The target is a heavy-metal-associated domain-containing protein from Gammaproteobacteria.

Target sequence: MELGTIKIADMQGDICVAKVNSALSELDGVVSAKASLANKNVAVSFDETVTSLAKLKEAVVASGFKLAVHGEDGNCCGGCGS

Starting antibody Fv, with its heavy chain (HC) and light chain (LC) each numbered sequentially: VH: EVQLVESGGGLVQPGGSLRLSCAASGFTLSSYRMTWVRQAPGKGLEWVSYIGAKSGTTYYADSVKGRFTISRDNSKNTLYLQMNSLRAEDTAVYYCARNSGYLGGEADDVWGQGTLVTVSS VL: DIQMTQSPSSLSASVGDRVTITCQASQDIHTFLNWYQQKPGKAPKLLIYDATKLHTGVPSRFSGSGSGTDFTFTISSLQPEDIATYYCQQTFSYPRTFGQGTKVEIK

Co-folded model of the target and the binder:
């Protein structure tokens, strides 16, 4: 069991938090997910024998979120809408 | 409004089987991760099983693995727990609960009233 | 498995008292910890999630703190309706595990 942190390029409001949490919680090997608006990230507890942080980052992008480039903040780009 | 109602508990002999049902109303059951938790008389809470919302991935406590099966029927908005090879130590009130993954931390935010399973000769 | 150890197992306090319950995890669970209230004969009810956050409708006299392995649940001013058993639960790992419970009574 490992903890990973994924930086999200733009996270605005509780709707983005809820969408990030839901998107990650349904992936294989994810035990728990906790998005933080203050930190612009999501902390993920996952089974490293099933998945990896790299695979989780790919899945976040595939769900319509953009990962943060080091040191950047911005608006949530796609996963926060209808 | 949002409600879970368990049924199917009862008295059964060791080695027997029961199927518990958990009927959901006020929300779409397949949109949430679902949990079974049990509580032996006079004892604390014990997590039993978990089923993913869309993935359908299942997890079990070691004490029930291979004997219990969690499943759901989305057309009936109902969660199930099939319990086989029952033992005296399975005697408990069984609760179903809705896990709200969107709250973060995987909290169980809606619980049913529980159904009693007694395993006795 | 991650063991969750609550202290005390039971307590009695007067209306208006500050009540503190602790929960210790056998390994680092960060903030993946929830607190539940269970009144006699009733199902558990979520009070606190993510170690510190109040669930909707929960009175502000309830609070949670801590991270890592040591967590605290506090009732700032005990009320008669707070008679219940309180459980912590970790969700960092499978199996999910609960503390053994803390029974709170009024003197």
């Amino acid at each position: 069991m490992e903890l990973g942190t994924i930086k999200i390029a733009d996270m605005q409001g509780d709707i983005c938090v809820a969408k990030v949490n839901s998107a990650l919680s349904e992936l294989d090997g994810v035990v728990s997910a906790k998005a933080s608006l203050a930190n612009k990230n999501v902390a993920v507890s996952f089974d490293e024998t099933v998945t990896s942080l790299a695979k989780l980052k790919e899945a976040v992008v595939a769900s319509g979120f953009k990962l943060a480039v080091h040191g950047e903040d911005g608006n949530c780009c796609g996963g926060c809408g209808s | 409004e949002v409600q879970l109602v368990e049924s199917g508990g009862g008295l059964v002999q060791p080695g027997g089987s029961l199927r518990l049902s958990c009927a959901a109303s006020g929300f779409t059951l397949s949109s949430y991760r679902m949990t079974w938790v049990r509580q032996a008389p006079g004892k604390g809470l014990e997590w039993v099983s978990y089923i993913g919302a869309k993935s359908g991935t299942t997890y079990y406590a070691d004490s029930v693995k291979g004997r219990f099966t969690i499943s759901r029927d989305n057309s009936k908005n109902t969660l199930y727990l099939q319990m086989n090879s029952l033992r005296a130590e399975d005697t408990a009130v069984y609760y179903c609960a809705r896990n709200s993954g969107y709250l973060g931390g995987e909290a169980d935010d809606v619980w049913g009233q529980g159904t009693l399973v007694t395993v006795s000769s | 498995d991650i063991q969750m150890t609550q202290s005390p197992s039971s307590l009695s306090a007067s209306v208006g008292d500050r009540v503190t319950i602790t929960c210790q995890a056998s390994q680092d669970i960060h903030t993946f910890l929830n607190w539940y209230q269970q009144k006699p004969g009733k199902a558990p009810k979520l009070l606190i999630y993510d170690a510190t956050k109040l669930h909707t409708g929960v009175p502000s006299r309830f609070s949670g703190s801590g991270s890592g392995t040591d967590f605290t649940f506090t009732i700032s001013s005990l009320q008669p309706e707070d008679i219940a058993t309180y459980y912590c639960q970790q969700t960092f790992s499978y199996p999910r595990t609960f503390g053994q419970g803390t029974k709170v009574e009024i003197k």

All structures and effects on binding described here are computed, and none has been tested experimentally.

Round 1. Could HC Ala107Pro give the binder a tighter hold on the target?

Result: Yes, a tighter hold is predicted, making this the running best. Neither residue at this CDR-H3 position steadily touches the target, so proline may act indirectly, by stiffening the loop. HC Arg33 gains hydrogen bonds to the backbone of target Val30 and Val31, while CDR-H2 trades its backbone bonds to target Glu26 for a bond to Asp28.

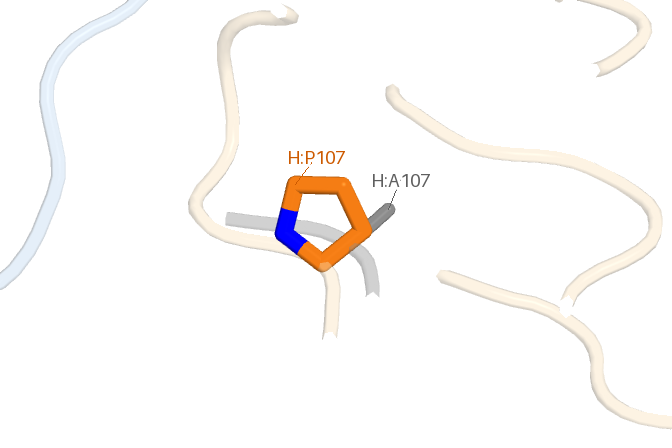
HC Ala107Pro, with the old side chain gray and the new one orange; target residues, blue in these close-ups, are too distant to appear. The close-ups each come from a single predicted structure, whose polar contacts are dashed; the description keeps to bonds found in a majority of the models.

Round 2. How is binding affected by HC Gly104Ala/LC Thr91Val?

Result: Negatively, in the prediction. Ala104 in CDR-H3 rests against target Lys34, which glycine only grazed, and Val91 in CDR-L3 keeps the backbone bond to target Ser32. LC Phe32 loses touch with target Ala33, but the contacts do not clearly explain the decline.

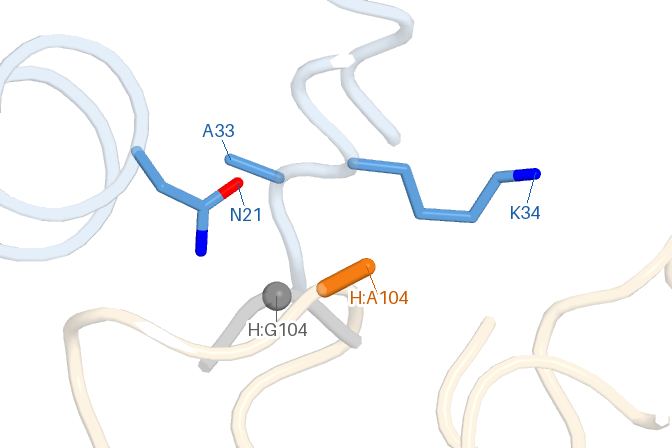
HC Gly104Ala beside target Asn21, Ala33 and Lys34.

Round 3. Would HC Arg33Met leave the binder binding any differently from the running best?

Result: Yes, far more weakly by prediction, and no reliable bound structure emerges. This CDR-H1 arginine hydrogen-bonds to the backbone of target Ser25, Val30 and Val31. Methionine cannot donate such bonds, which probably removes an anchor this design depends on.

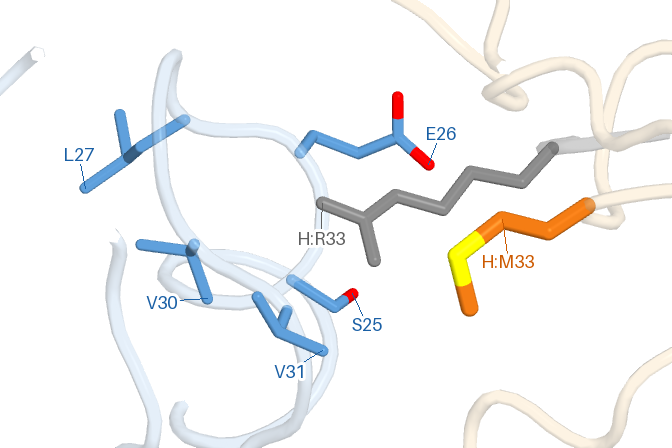
HC Arg33Met with target Ser25, Glu26, Val30 and Val31.

Round 4. How does HC Gly52Arg/Gly101Asn/Gly104Ala alter the interaction?

Result: The modeled interaction is enhanced, and all three substitutions enter the running best. Where glycine made no lasting contact, Arg52 in CDR-H2 forms a salt bridge with target Asp28 and bonds to the backbone of Leu27 and Val30. Asn101 in CDR-H3 turns a glancing contact into hydrogen bonds with Asn21, Ser22, Ser25 and Glu26 on the target helix. Ala104 again meets target Lys34. The credit cannot be divided among them.

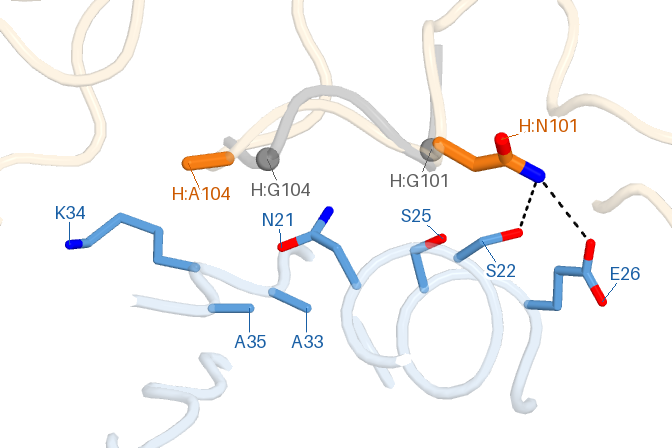
HC Gly101Asn and Gly104Ala near target Asn21, Ser22, Ser25, Glu26 and Lys34.

Round 5. If we make HC Arg33Met/HC Glu106Gln/LC His30Arg, do we lose affinity?

Result: No, predicted affinity is kept, and the running best stands. Met33 gives up the bond to target Val31. Gln106 in CDR-H3 loses bonds to target Asn21 and Ser32 but keeps one to Ala33, and Arg30 in CDR-L1 touches target Leu3 as histidine did. Perhaps HC Arg52 now cushions the loss of Arg33, or the accompanying substitutions compensate.

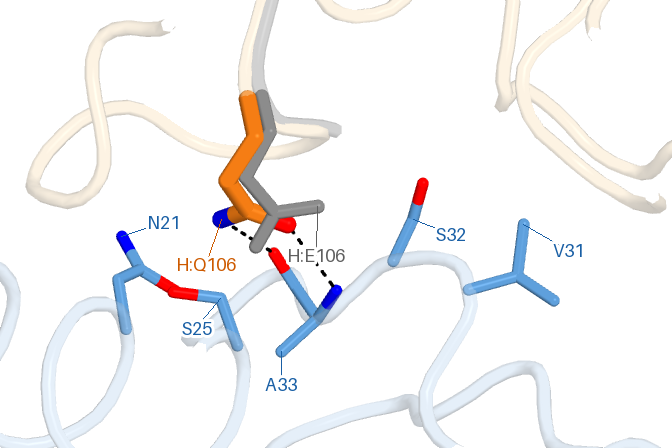
HC Glu106Gln among target Asn21, Ser25, Ser32 and Ala33.

Round 6. If we introduced LC Phe92Pro, should we expect the binder to improve?

Result: No, expect no meaningful change, so phenylalanine stays. Proline gives up the ring's contacts with target Met1, Leu3 and Ser45 but preserves this CDR-L3 position's backbone bond to Ser45. The ring may be dispensable here, or a new salt bridge from HC Arg33 to target Glu26 may offset its loss.

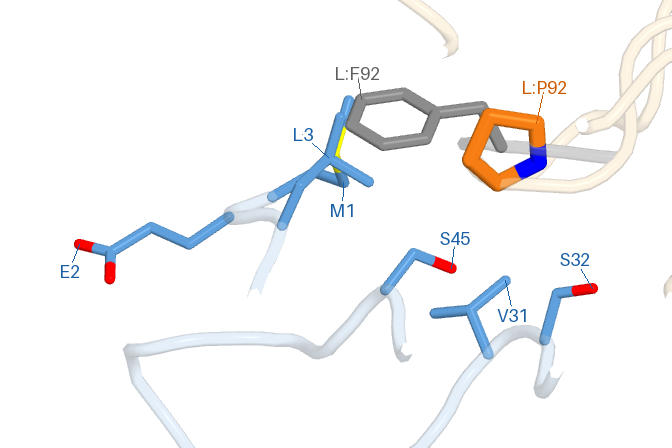
LC Phe92Pro near target Met1, Leu3 and Ser45.

Round 7. Could HC Arg33Leu/LC Tyr94Val tighten the hold?

Result: No, a far looser hold is predicted, with no dependable placement on the target. Arg33 bonded to the backbone of target Val31, while Tyr94 in CDR-L3 lay against that same residue. Leucine cannot form the bond and valine has less reach, so both supports may fail together.

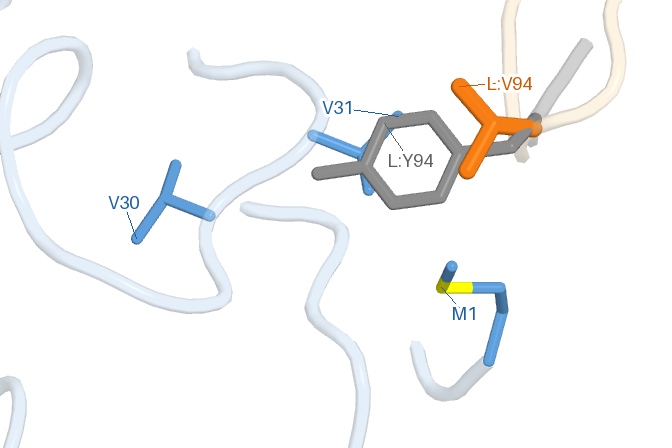
LC Tyr94Val with target Met1, Val30 and Val31.

Round 8. How is binding affected by HC Arg52Glu/LC Asp50Leu/LC Tyr94Gly?

Result: Very negatively, according to the prediction, which leaves the bound arrangement uncertain. Glutamate puts a negative charge where arginine paired with target Asp28. Leucine cannot keep the CDR-L2 salt bridge to target Lys34, and glycine has no side chain to cover target Val31. Any of these could contribute.

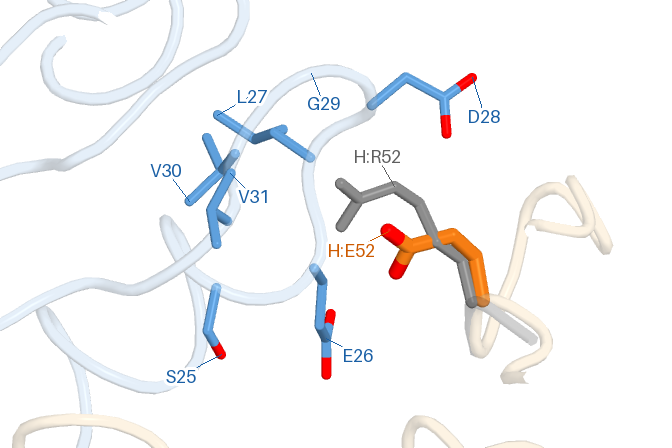
HC Arg52Glu laid onto the earlier design's pose, near target Leu27, Asp28 and Val30.

Round 9. Would LC His30Gln/Phe92His/Ser93Asn make the binder bind any differently?

Result: Yes, it is predicted to bind far more weakly. Gln30 still touches target Leu3. His92 adds a bond to target Ser45 but leaves Met1, which neighboring Asn93 now contacts. These modest shifts explain little, though losses elsewhere may matter: LC Asp50 no longer forms its salt bridge with target Lys34, nor LC Arg96 its bond to Ser32.

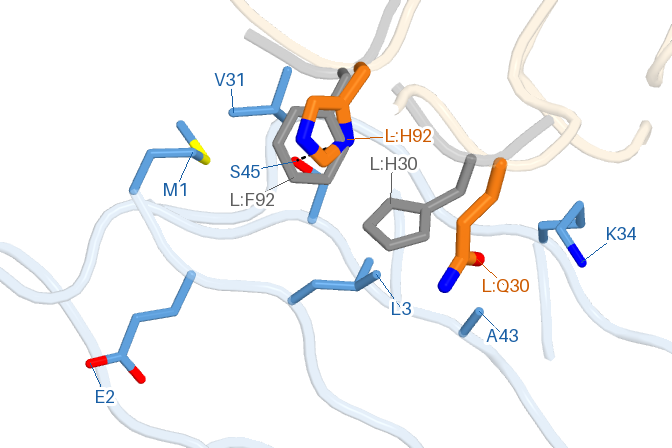
LC Phe92His and His30Gln near target Met1, Leu3, Lys34 and Ser45.

Round 10. How does HC Tyr102Phe alter the interaction?

Result: It leaves the modeled interaction essentially unaltered, and tyrosine is retained. The CDR-H3 ring still lies against target Ala18 and now also meets Ser22, suggesting that the hydroxyl adds little.

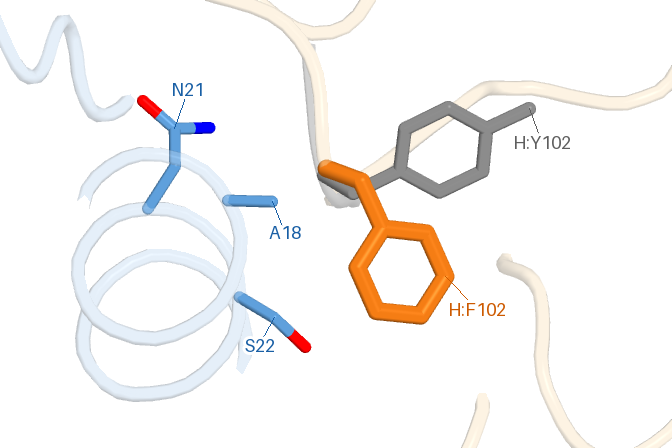
HC Tyr102Phe beside target Ala18, Asn21 and Ser22.

Round 11. If we make HC Ala104Gly/LC His30Asn, do we lose affinity?

Result: No, computed affinity is about the same, and the running best is unchanged. Glycine relinquishes close contact with target Lys34, while Asn30 bonds to that lysine and stays against Leu3. The effects may cancel, or both may be small.

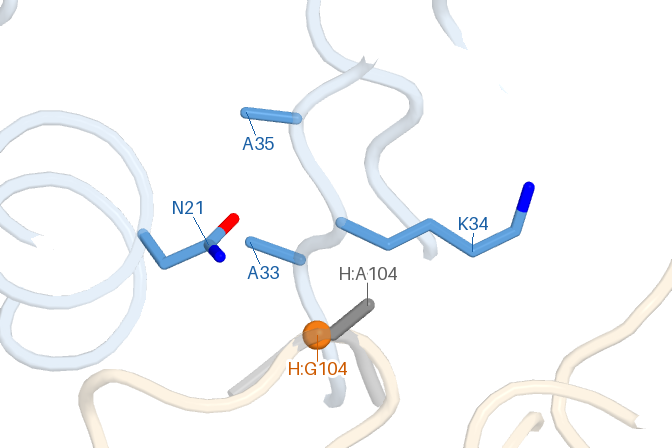
HC Ala104Gly near target Asn21, Ala33 and Lys34.

Round 12. With HC Arg33Tyr/HC Leu103Val/LC Thr91Asn, should we expect improvement?

Result: No, expect a decline. Tyr33 bonds to the backbone of target Ser25 and Glu26 instead of Val31, and Asn91 keeps the bond to target Ser32. In CDR-H3, Val103 loses the backbone bond to target Asn21, and Asn101 lets go of Asn21 and Ser22. A poorer fit against the helix is one possible cause.

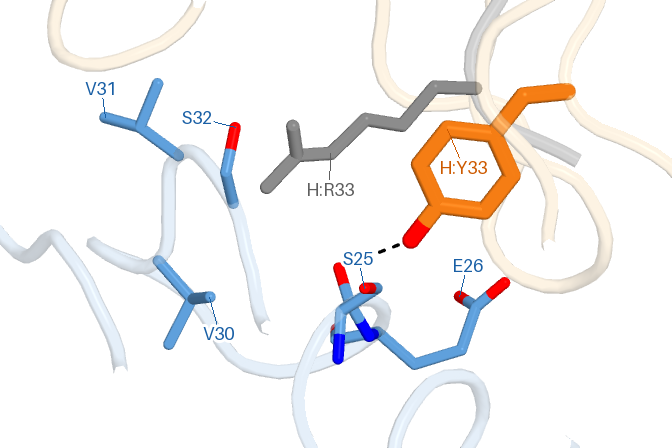
HC Arg33Tyr with target Ser25, Glu26 and Val31.

Round 13. Could LC Thr91Ile/Arg96Gln give a tighter hold?

Result: Yes, the predicted hold is tighter, and both substitutions join the running best. Ile91 keeps the backbone bond to target Ser32 and adds side-chain contact with it. Gln96, also in CDR-L3, retains a bond to Ser32 but drops the one to target Val31. HC Arg33 shifts from Val31 to a salt bridge with target Glu26. A snugger fit around Ser32 may help, though neither substitution is tested alone.

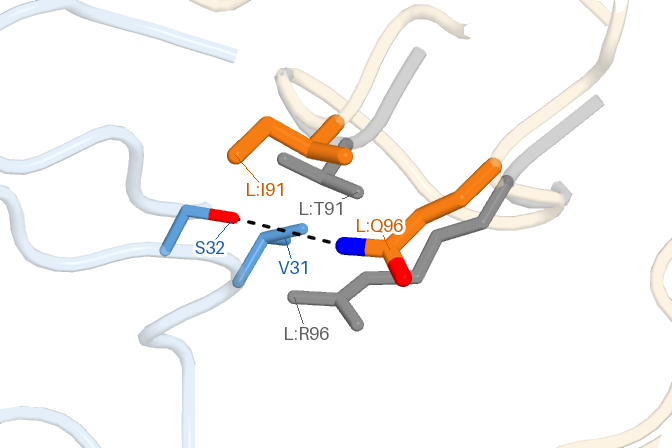
LC Thr91Ile and Arg96Gln beside target Val31 and Ser32.

Round 14. How is binding affected by HC Arg33Met/Lys54Ile?

Result: Very negatively, in the model. Met33 only brushes target Ser25, losing arginine's bond to Asn21 and salt bridge with Glu26. Ile54 in CDR-H2 keeps lysine's contacts with Glu26. Removing two positive charges beside this acidic residue plausibly hurts, though their separate effects are unknown.

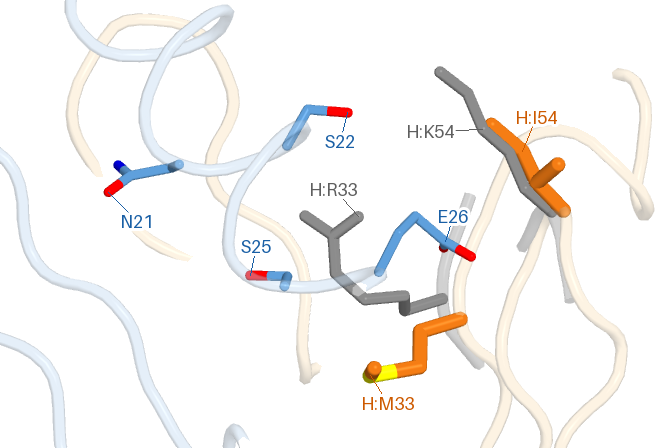
HC Arg33Met and Lys54Ile near target Asn21, Ser25 and Glu26.

Round 15. Would HC Tyr102Ser/LC Phe92Trp change how the binder binds?

Result: Yes, much weaker binding is predicted. Trp92 reproduces phenylalanine's contacts, but little Ser102 abandons target Val17 and Asn21, and HC Arg33 loses its salt bridge. Since phenylalanine was tolerated at HC 102 earlier, the missing ring is a reasonable suspect, although tryptophan's bulk could contribute.

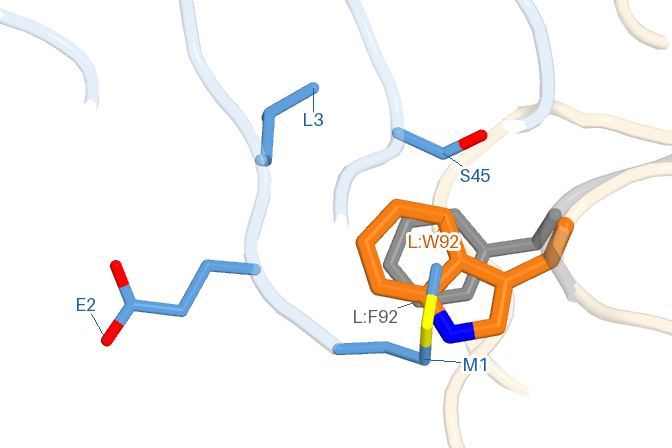
LC Phe92Trp with target Met1, Glu2, Leu3 and Ser45.

Round 16. How does LC Phe32Thr/Gln96Lys alter the interaction?

Result: The computed interaction is greatly diminished. Phe32 in CDR-L1 spans the target's strands, touching Leu3, Ser32, Lys34, Ala43, Val44 and Ser45, whereas threonine reaches only Lys34. Lys96 also loses the bond to target Ser32. Both changes probably loosen the grip on this sheet.

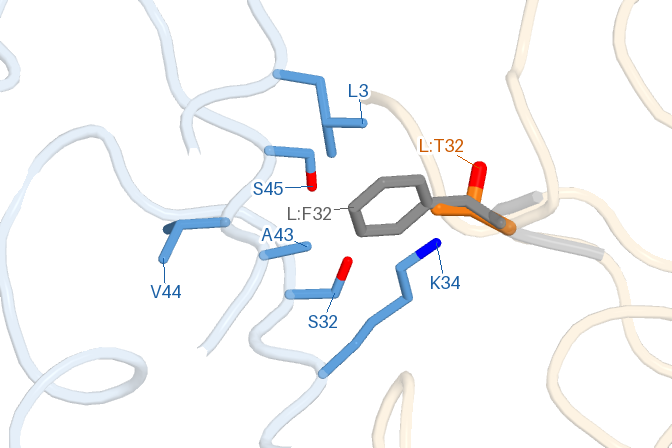
LC Phe32Thr facing target Leu3, Ser32, Lys34, Ala43, Val44 and Ser45.

Round 17. If we make HC Arg52Tyr, do we lose affinity?

Result: Yes, predicted affinity falls sharply. Arginine bonds to the backbone of target Ser25, Leu27 and Val30, and tyrosine preserves only the bond to Val30 while leaning on Leu27. HC Arg33 also leaves Glu26. This acidic turn out of the helix seems to need arginine's charge and multiple hydrogen-bond donors.

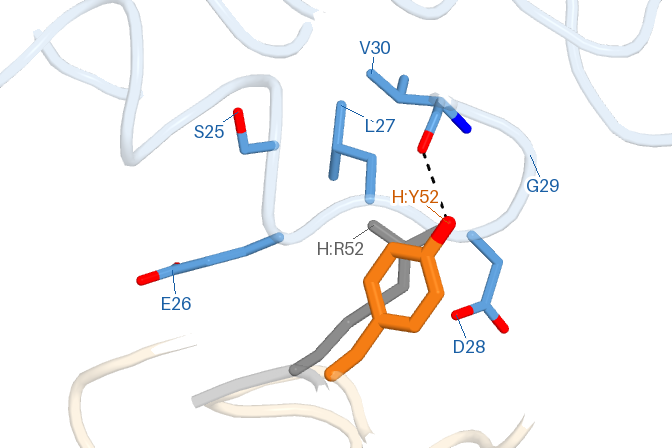
HC Arg52Tyr with target Ser25, Glu26, Leu27 and Val30.

Round 18. If we introduced LC Tyr94Thr, should we expect improvement?

Result: No, expect a decline. Tyrosine covers target Val31, which threonine scarcely reaches, and LC Gln96 loses its bond to target Ser32. A large side chain appears useful here, consistent with the earlier variants carrying valine or glycine.

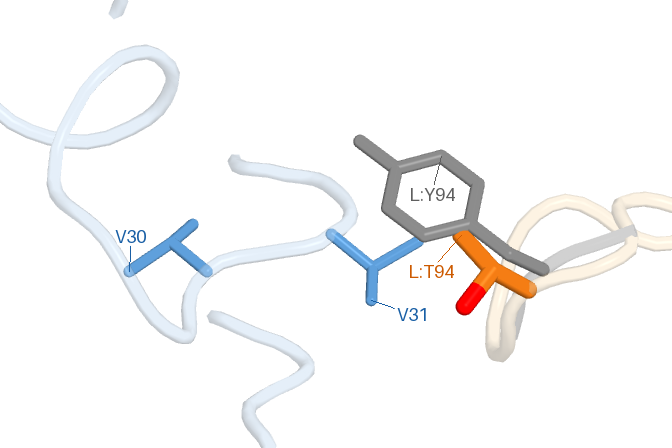
LC Tyr94Thr beside target Val30 and Val31.

The best design overall comes from round 13 and is predicted to bind far better than the start, with a confidently modeled interface. It carries HC Gly52Arg/Gly101Asn/Gly104Ala/Ala107Pro and LC Thr91Ile/Arg96Gln.

Final sequence: VH: EVQLVESGGGLVQPGGSLRLSCAASGFTLSSYRMTWVRQAPGKGLEWVSYIRAKSGTTYYADSVKGRFTISRDNSKNTLYLQMNSLRAEDTAVYYCARNSNYLAGEPDDVWGQGTLVTVSS VL: DIQMTQSPSSLSASVGDRVTITCQASQDIHTFLNWYQQKPGKAPKLLIYDATKLHTGVPSRFSGSGSGTDFTFTISSLQPEDIATYYCQQIFSYPQTFGQGTKVEIK

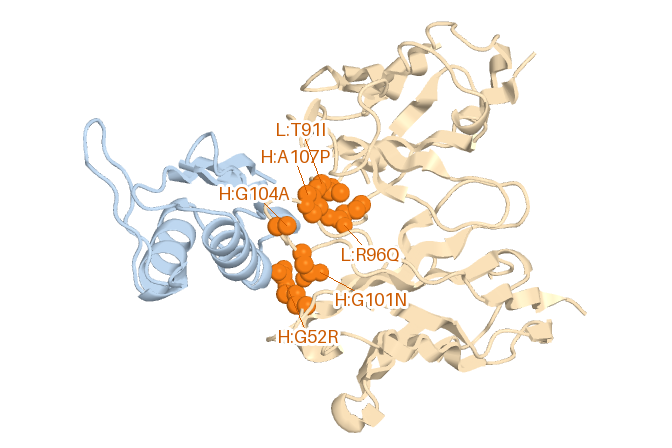
The final complex, with the target pale blue, the binder pale orange and side chains that differ from the start as orange spheres.

The predictions favor positive, hydrogen-bonding side chains around target Ser25 to Val30. HC Arg52 has the clearest support, and HC Arg33 is worth keeping, although one combination tolerated its loss. An aromatic ring at HC 102 suits the target helix, and proline at HC 107 seems to help without touching the target.

Along the target's strands, the predictions favor LC Phe32 across the sheet, LC Tyr94 over Val31, and the LC Ile91/Gln96 pair around Ser32. LC Asp50 supplies a complementary charge for target Lys34, though it was never changed alone. LC 30 and 92 tolerate some replacements, with LC 92 keeping its backbone bond to target Ser45 throughout. The changes to avoid are removing positive charge near target Glu26 and Asp28, and replacing the rings at LC 32, LC 94 or HC 102 with small side chains.